Biochemist: The target is an S24/S26 family peptidase from Opitutaceae: MSLSQKIFTCIALAVFASSAATASHSASVKPVKWVRGIYVAETPAPKLIPENIVWSVAEAAAKAVKGTTLRGNGQSMQPLYQPGTVLVIAPSKFDDLKRGQTVVYYNSDSRPVAHVLVAKCKTGWRVAGLNNRAHDDEGVTSRNLFGVVIEAYQPINTTAVASAR

The starting nanobody, numbered sequentially, is: QVQLQESGGGLVQPGGSLRLSCAASGSILSNNAVGWYRQAPGKQREPVAISLSEDSPWYAEPVKGRFTISRDNAQNKVYLQMNSLKPEDTAVYYCWLTDNSDGSISWGQGTQVTVSS

Here is the predicted structure of the unmutated complex.
């Protein structure tokens, strides 16, 4: 399947897969290097974008890199990414991956999962969600890699804030 | 809490230009999304332009090619250069800034732009 077909597919949900998420926190929107002992310096901090334009902003950013947009689902990337965060995914070669990036890969159920590259192993990369107590059961390989998260946009409701003033 | 102050609005003839400025109090704008909304009489507030980072602008379709957003993070200022102004650009223009630490939005009080012959 060509990359252009993936770009124009209906908005797919990336699963922030979680087996043991224990807490929900407000998102940190400042750049950080470490979250819960996991290096994340190569993962973009989210930007707060009005919800009525977040998809237009994300699609423009994705088009610029011949990438795609995915909506994050679940709590496994908290506190960095909240559920509903819109991700811009750029294509990447497996050999270009770096520790601390967040990637999207397809798990054994053929579902896209957005998690952090923790350590390179002989057979691939060990990955984890930031809110999970264990690394993923699967690694990232050249065969299951979809791409790298290069932007993250957290939708916010501007109507309520504007009314409060 | 960040305070925002807009300036540069006024009355201008169609085809004219204005440059809006927004000063933020004591804040660093490096990785914050900042931008402009506008509200015309009898209409809902609508987005105009966003600076996602120093070199990542986004524009609403009605203003593409005519408006340019820019920022000066060292001086905590955001600008909107408005060229080829049309009567339909008449509105109160509001500067806004996201606070990455708590996810809130700060708004300025607005500056009136009136495009009329």
């Amino acid at each position: 399947m060509s990359l252009s077909q993936k770009i124009f597919t209906c908005i797919a949900l990336a699963v922030f897969a979680s087996s043991a998420a224990t807490a929900s926190h407000s998102a940190s929107v400042k750049p950080v290097k470490w979250v819960r002992g996991i290096y994340v310096a190569e993962t973009p901090a989210p930007k707060l974008i009005p919800e009525n334009i977040v998809w237009s902003v994300a699609e423009a950013a994705a088009k610029a890199v011949k990438g795609t947009t995915l909506r994050g689902n679940g709590q496994s990337m908290q506190p960095l990414y909240q559920p509903g965060t819109v991700l811009v995914i750029a294509p990447s070669k497996f050999d270009d991956l770096k520790r601390g990036q967040t990637v999207v890969y397809y798990n054994s159920d053929s579902r896209p999962v957005a998690h952090v590259l923790v350590a390179k192993c002989k057979t691939g990369w060990r990955v984890a969600g930031l809110n999970n107590r264990a690394h993923d059961d699967e690694g990232v390989t050249s065969r299951n890699l979809f791409g790298v998260v290069i932007e993250a946009y957290q939708p916010i409701n501007t109507t309520a804030v504007a009314s409060a003033r | 809490q960040v305070q925002l102050q807009e300036s540069g609005g006024g009355l201008v003839q169609p085809g004219g230009s204005l440059r809006l400025s927004c000063a933020a109090s004591g804040s660093i704008l490096s990785n914050n999304a900042v931008g402009w909304y506008r509200q015309a009489p009898g209409k809902q507030r609508e987005p105009v332009a966003i600076s996602l980072s120093e070199d990542s602008p986004w524009y609403a379709e009605p203003v593409k090619g005519r408006f340019t957003i820019s920022r000066d993070n060292a001086q905590n200022k955001v600008y909107l250069q408005m060229n080829s102004l049309k009567p339909e650009d008449t509105a109160v223009y509001y500067c806004w800034l996201t606070d990455n630490s708590d996810g809130s939005i700060s708004w300025g009080q607005g500056t009136q732009v009136t495009v009329s012959s």

Structural biologist: Every structure and binding outcome here comes from computation rather than experiment.

Biochemist: Trial 1 gives the binder's CDR3 tyrosine in place of Thr98, histidine in place of Asn100 and aspartate in place of Ile105. What do the originals touch?

Structural biologist: Thr98 meets target Leu48, Asn100 meets Val29, and Ile105 meets Ile156 and Thr158. The variant ranks worse, with no reliable placement. Charge beside nonpolar Ile156 may be unwelcome.

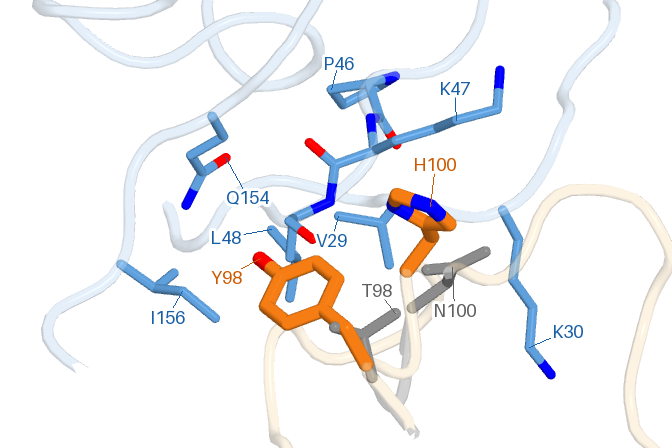
Binder His100 and Tyr98, overlaid on the earlier pose near target Val29 and Leu48, with old side chains gray, new ones orange and target residues blue. These views use one predicted model apiece and draw its polar contacts as dashes; a bond that most other predictions lack is treated as absent in the text.

Biochemist: What about threonine in place of CDR2's Ser53, tyrosine in place of Asp99 and aspartate in place of Ser101?

Structural biologist: Ser53 grazes target Lys47, Asp99 grazes Leu48, and Ser101 lacks a steady partner. These mutations are expected to hurt. Docking becomes uncertain, and the contacts don't explain why.

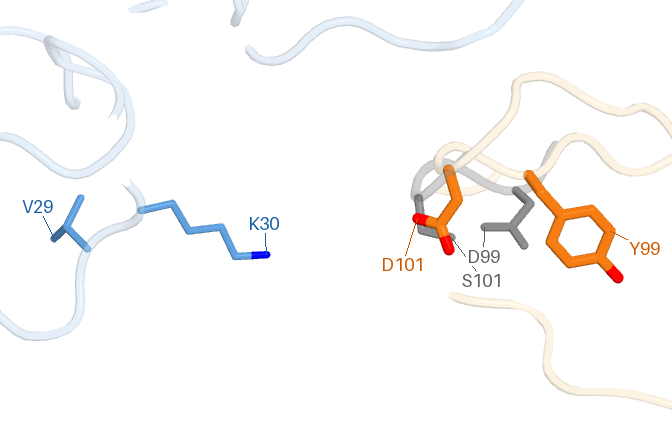
Binder Asp101 and Tyr99 with target Val29 and Lys30.

Biochemist: Trial 3 has glutamine in place of Ser101, arginine in place of Gly103 and threonine in place of Ser104.

Structural biologist: Only Gly103 reaches the target, brushing Leu48 and Ile156. The predicted effect is positive, making this the current lead. Arg103 meets target Gln82 and Thr104 skims Ile156, so added reach may contribute.

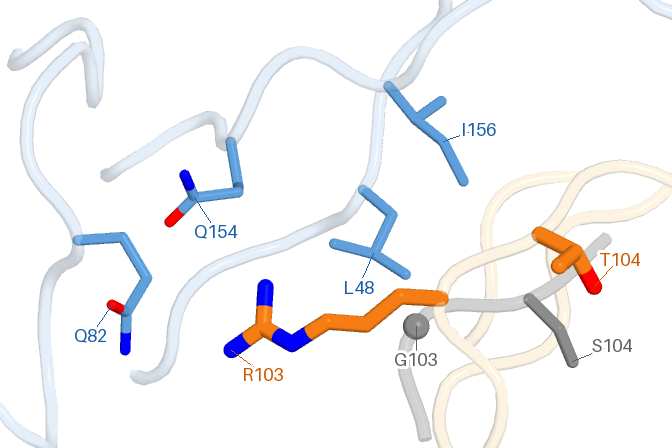
Binder Arg103 and Thr104 with target Gln82 and Ile156.

Biochemist: And alanine in place of Ile50, leucine in place of Trp58 and isoleucine in place of Thr98?

Structural biologist: In CDR2, Ile50 rests on target Ile53, and Trp58 on helical Ser56 and Val57; Thr98 meets Leu48. This ranks far worse, without a dependable pose. Shrinking both CDR2 residues plausibly removes hydrophobic support.

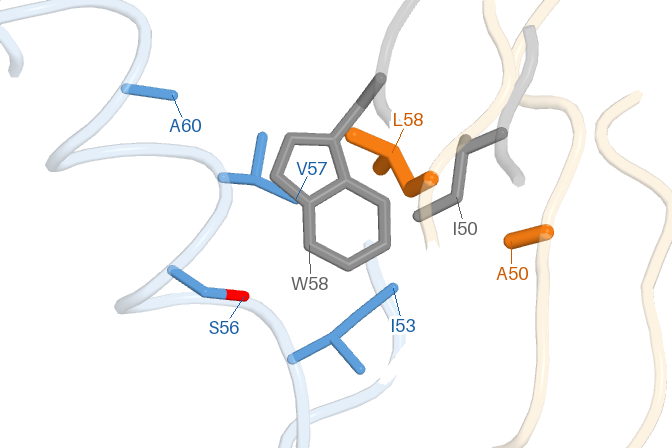
Binder Leu58 and Ala50 with target Ile53, Ser56 and Val57.

Biochemist: Trial 5 puts isoleucine in place of Leu52 and serine in place of Thr98.

Structural biologist: The originals contact target Val57 and Leu48, respectively. It ranks worse. Both contacts survive, Ile52 adds target Tyr153, and Trp58 hydrogen-bonds to Ser56, so the contacts leave the decline unexplained.

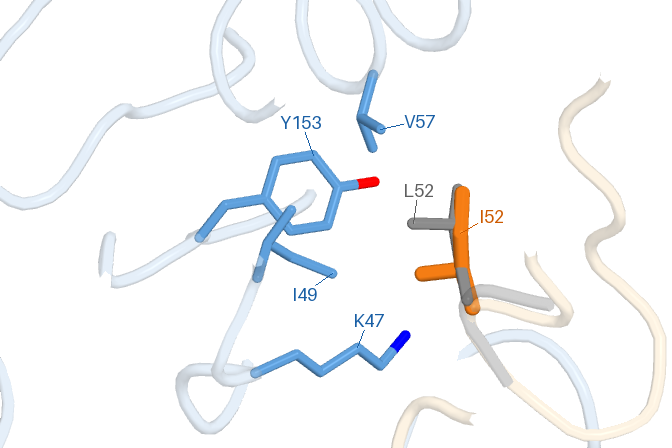
Binder Ile52 with target Val57 and Tyr153.

Biochemist: What of phenylalanine in place of Trp58, with glutamine in place of Ile105?

Structural biologist: Trp58 covers target Ser56 and Val57, while Ile105 now only skims Pro50, Ile156 and Asn157. The pair is expected to help and joins the current lead. The binder shifts: Phe58 meets target Ile53, while Gln105 lies against Ile156 and hydrogen-bonds to Asn157's backbone. Framework Tyr37 trades its hydrogen bond to target Asn52 for one to Thr158. Either mutation could be responsible.

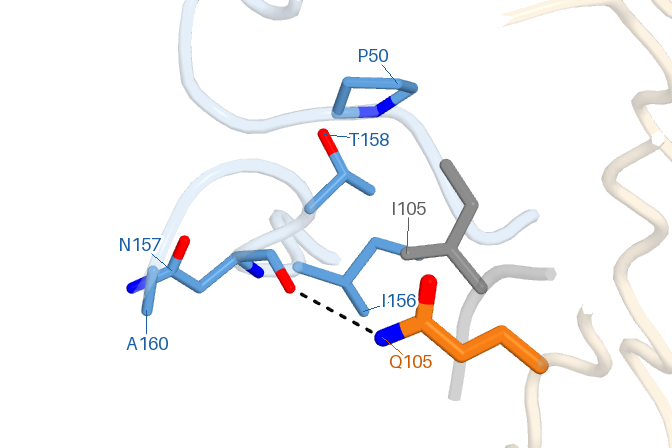
Binder Gln105 with target Ile156 and Asn157.

Biochemist: Trial 7 brings valine in place of CDR1's Ala33, leucine in place of Thr98 and glutamine in place of Asn100.

Structural biologist: Ala33 grazes target Leu48, Thr98 leans on it, and Asn100 touches Lys47 and hydrogen-bonds to Leu48's backbone. This ranks better and becomes the current lead. In a shifted pose, Val33 meets target Ile49, and Leu98 spans Leu48, Ile49, Pro50 and Ile156. Gln100 keeps the backbone bond, and Gln105 takes over Thr158 from Tyr37 and Trp96. Fuller burial of these nonpolar strands probably helps.

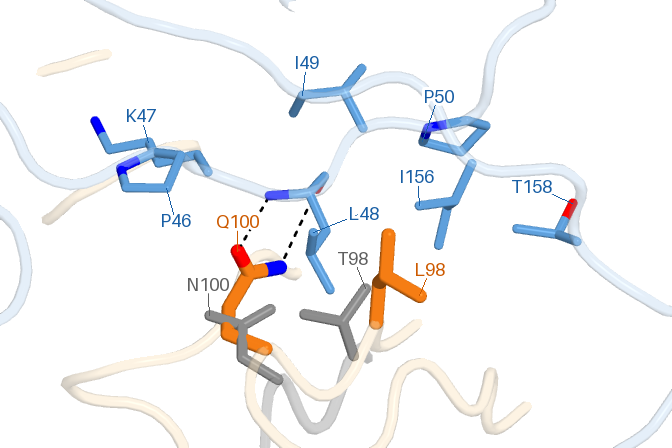
Binder Leu98 and Gln100 with target Lys47 through Pro50, the old binder overlaid on the new pose.

Biochemist: Now phenylalanine in place of Leu52, tryptophan in place of Phe58 and glutamate in place of Asp99?

Structural biologist: Leu52 touches target Val57, Phe58 now covers Ser56, Val57 and Ala60, and Asp99 grazes Leu48. The predicted effect is strongly negative. Phe52 reaches target Ile49 and Trp58 hydrogen-bonds to Ser56, but Val33 and Leu98 lose Ile49, and Leu98 loses Pro50. The larger rings may displace the binder.

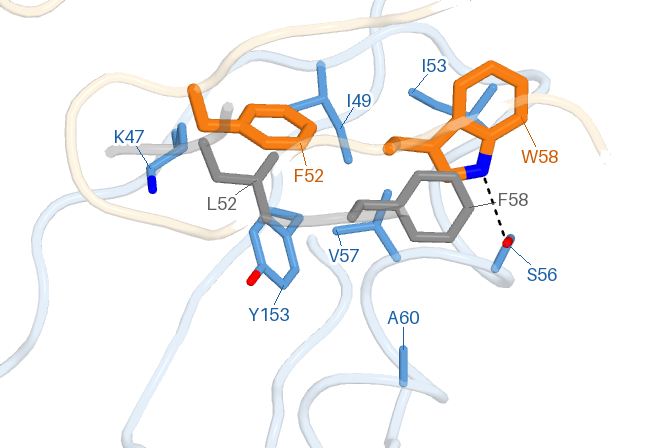
Binder Phe52 and Trp58 with target Ile49, Ser56 and Val57.

Biochemist: Trial 9 uses methionine in place of Leu52, leucine in place of Phe58 and tyrosine in place of Thr104.

Structural biologist: Leu52 and Phe58 sit against the target helix; Thr104 has no stable contact. It ranks far worse. Met52 retains target Val57, Leu58 moves to Ile53, and Tyr104 finds nothing. Val33 and Leu98 lose the same strand contacts, a likely cost.

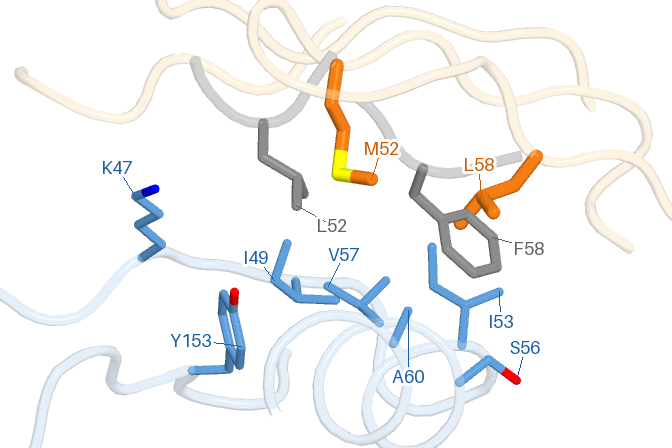
Binder Met52 and Leu58 with target Ile53 and Val57.

Biochemist: How about methionine in place of Gln100 and leucine in place of Gln105?

Structural biologist: Gln100 holds target Lys47 and Leu48, including the backbone bond, and Gln105 touches Thr158. The mutations are expected to hurt considerably. No trustworthy pose emerges; losing both polar amides together may be costly.

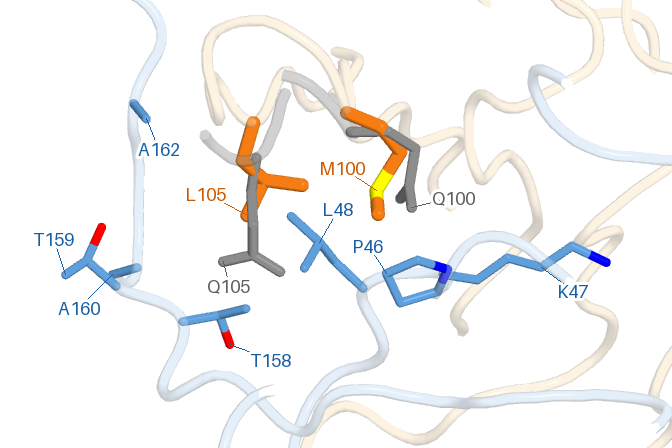
Binder Met100 and Leu105, overlaid on the earlier pose, with target Lys47, Leu48 and Thr158.

Biochemist: Trial 11 has serine in place of Phe58, methionine in place of Trp96 and isoleucine in place of Arg103.

Structural biologist: Phe58 covers the target helix, Trp96 meets Pro50, and Arg103 now lies along Leu48 and Ile156. The variant ranks worse. It docks differently, with Ser58 on target Ala60, Met96 on Ile53, and Ile103 on Leu48, Pro50 and Ile156. Removing both aromatics may unseat it.

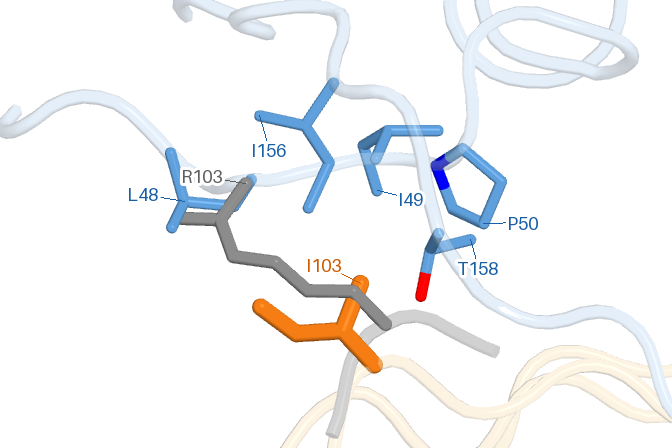
Binder Ile103 with target Leu48, Pro50 and Ile156, the old binder overlaid on the new pose.

Biochemist: And phenylalanine in place of Leu52, leucine in place of Phe58 and phenylalanine in place of Gln101?

Structural biologist: Leu52 and Phe58 share target Val57, while Gln101 has no regular partner. This ranks far worse and cannot be placed reliably. Moving the ring from 58 to 52 may spoil the fit against the helix.

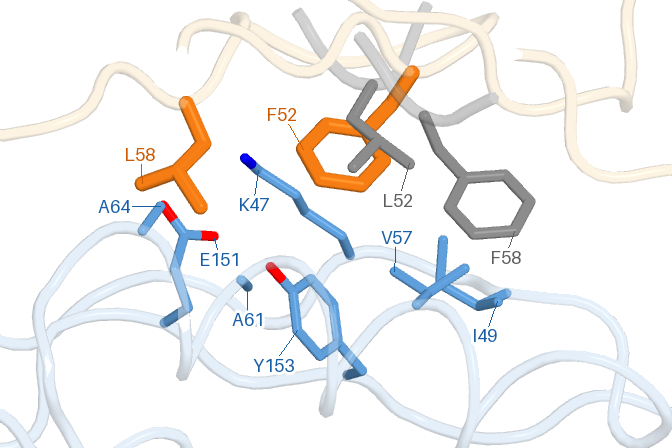
Binder Phe52 and Leu58 with target Ile49 and Val57.

Biochemist: Trial 13 puts aspartate in place of Asn31 and alanine in place of Arg103.

Structural biologist: Asn31 makes no lasting contact; Arg103 touches target Leu48 and Ile156. The predicted effect is neutral, so the current lead stays. Asp31 remains free and Ala103 merely brushes those residues, suggesting the arginine is dispensable in this pose.

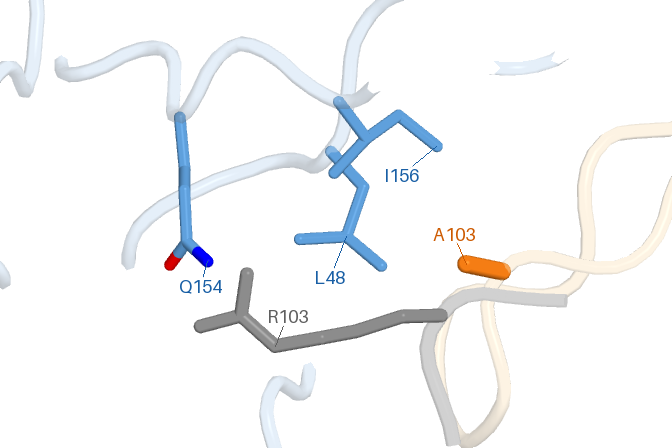
Binder Ala103 with target Leu48 and Ile156.

Biochemist: What about proline in place of Leu52, isoleucine in place of Leu98 and phenylalanine in place of Gln100?

Structural biologist: Leu52 meets target Val57, Leu98 spans the strands, and Gln100 bonds to Leu48's backbone. It ranks about the same and isn't kept. The binder shifts, and Pro52 meets target Ile49 and Tyr153, its backbone hydrogen-bonding to Lys47. Ile98 retains Leu48 and Pro50, while Phe100 covers Pro46 through Leu48. These gains may offset the lost glutamine bond.

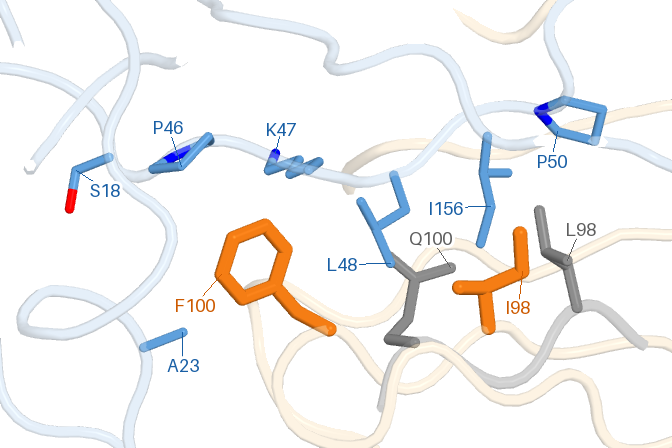
Binder Ile98 and Phe100 with target Pro46, Lys47, Leu48 and Pro50.

Biochemist: Trial 15 has tryptophan in place of Phe58, asparagine in place of Gln100 and leucine in place of Arg103.

Structural biologist: Phe58 contacts the target helix; Gln100 and Arg103 share Leu48. The predicted effect is strongly negative, with no credible pose. Trp58 and Asn100 both appear in earlier leads, so their fit probably depends on their neighbors.

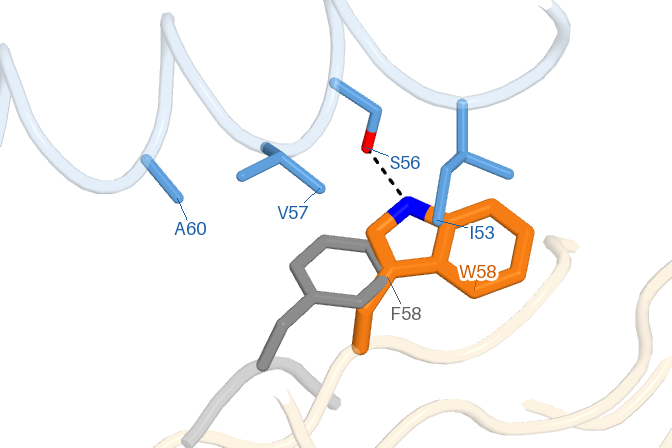
Binder Trp58 with target Ser56, Val57 and Ala60.

Biochemist: And threonine in place of Leu98, with lysine in place of Asp102?

Structural biologist: Leu98 covers target Leu48 through Pro50 and Ile156; Asp102 grazes Arg165. This ranks far worse. The pose moves, Thr98 only skims Leu48, and Lys102 has no partner. Lost hydrophobic contact, or repulsion from Arg165, could explain it.

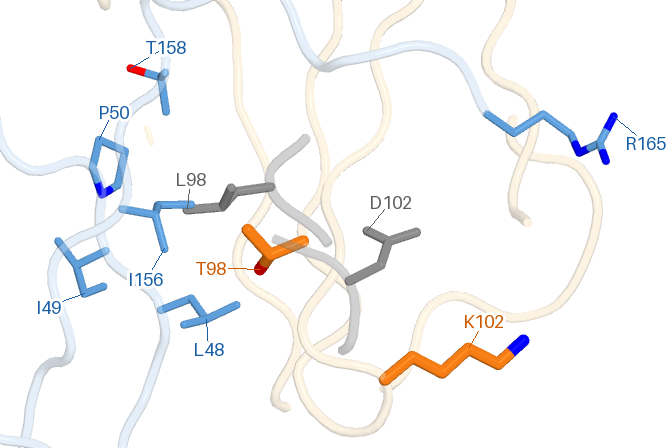
Binder Thr98 and Lys102 with target Leu48, Ile156 and Arg165.

Biochemist: Trial 17 brings glycine in place of Asn31, arginine in place of Asp102 and lysine in place of Gln105.

Structural biologist: Asn31 is unengaged, Asp102 brushes target Arg165, and Gln105 meets Thr158. These are expected to hurt substantially. Lys105 keeps Thr158 and hydrogen-bonds to Asn157's backbone, but Gly31 and Arg102 lack partners. Positive charge near Arg165 is again a suspect.

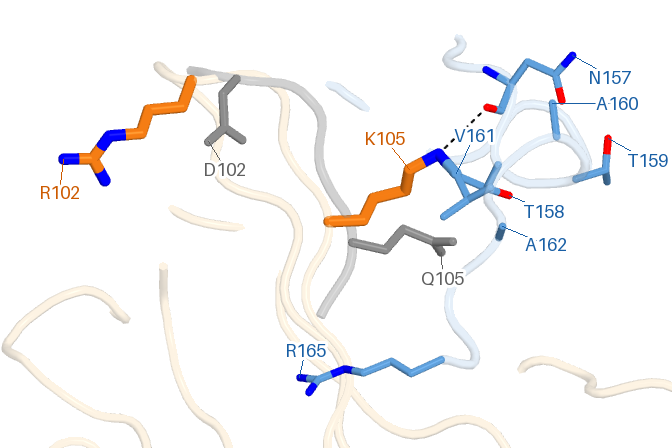
Binder Lys105 and Arg102 with target Asn157, Thr158 and Arg165.

Biochemist: What of alanine in place of Phe58 and valine in place of Thr104?

Structural biologist: Phe58 covers target Ser56, Val57 and Ala60, while Thr104 is free. It ranks far worse. Ala58 only grazes target Ile53 and Val57, Val104 finds nothing, and Val33 and Leu98 slip off Ile49. The ring probably helps position the whole binder.

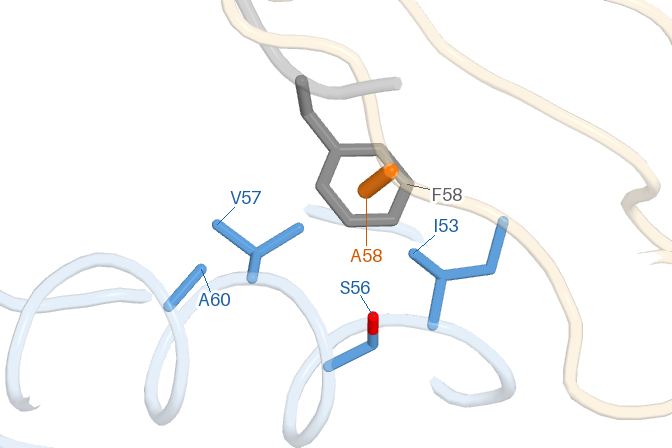
Binder Ala58 with target Ile53, Val57 and Ala60.

Biochemist: Which design is best overall?

Structural biologist: Trial 7's, which also carries the mutations from trials 3 and 6. It ranks far better than the start, with a moderately confident predicted interface: QVQLQESGGGLVQPGGSLRLSCAASGSILSNNVVGWYRQAPGKQREPVAISLSEDSPFYAEPVKGRFTISRDNAQNKVYLQMNSLKPEDTAVYYCWLLDQQDRTQSWGQGTQVTVSS

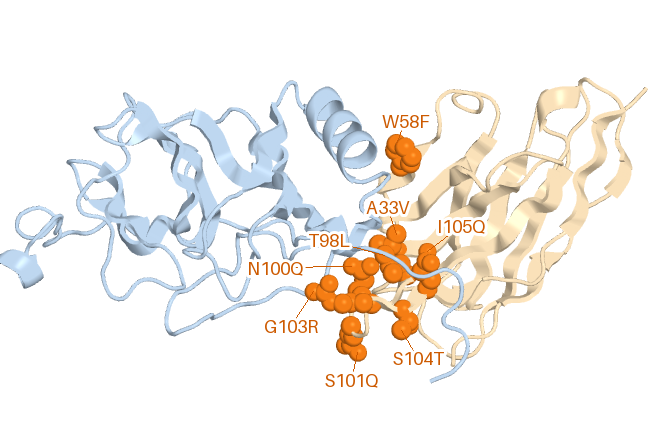
The final complex, with the target pale blue, the binder pale orange and side chains differing from the start as orange spheres.

Biochemist: So what does this target want?

Structural biologist: The predictions favor nonpolar cover for its strand residues Leu48, Ile49, Pro50 and Ile156, supplied by binder Val33, Trp96 and Leu98. Against the helix, they favor Phe58 with Leu52 beside it. Glutamines suit the margins, at 100 for target Leu48's backbone and at 105 for Thr158, although phenylalanine at 100 is tolerated in one combination. Position 103 seems not to need arginine.

They disfavor replacing Phe58, a small polar residue at 98, positive charge at 102, and losing both glutamines together. Because mutations always come in groups here, each single-position preference remains an inference.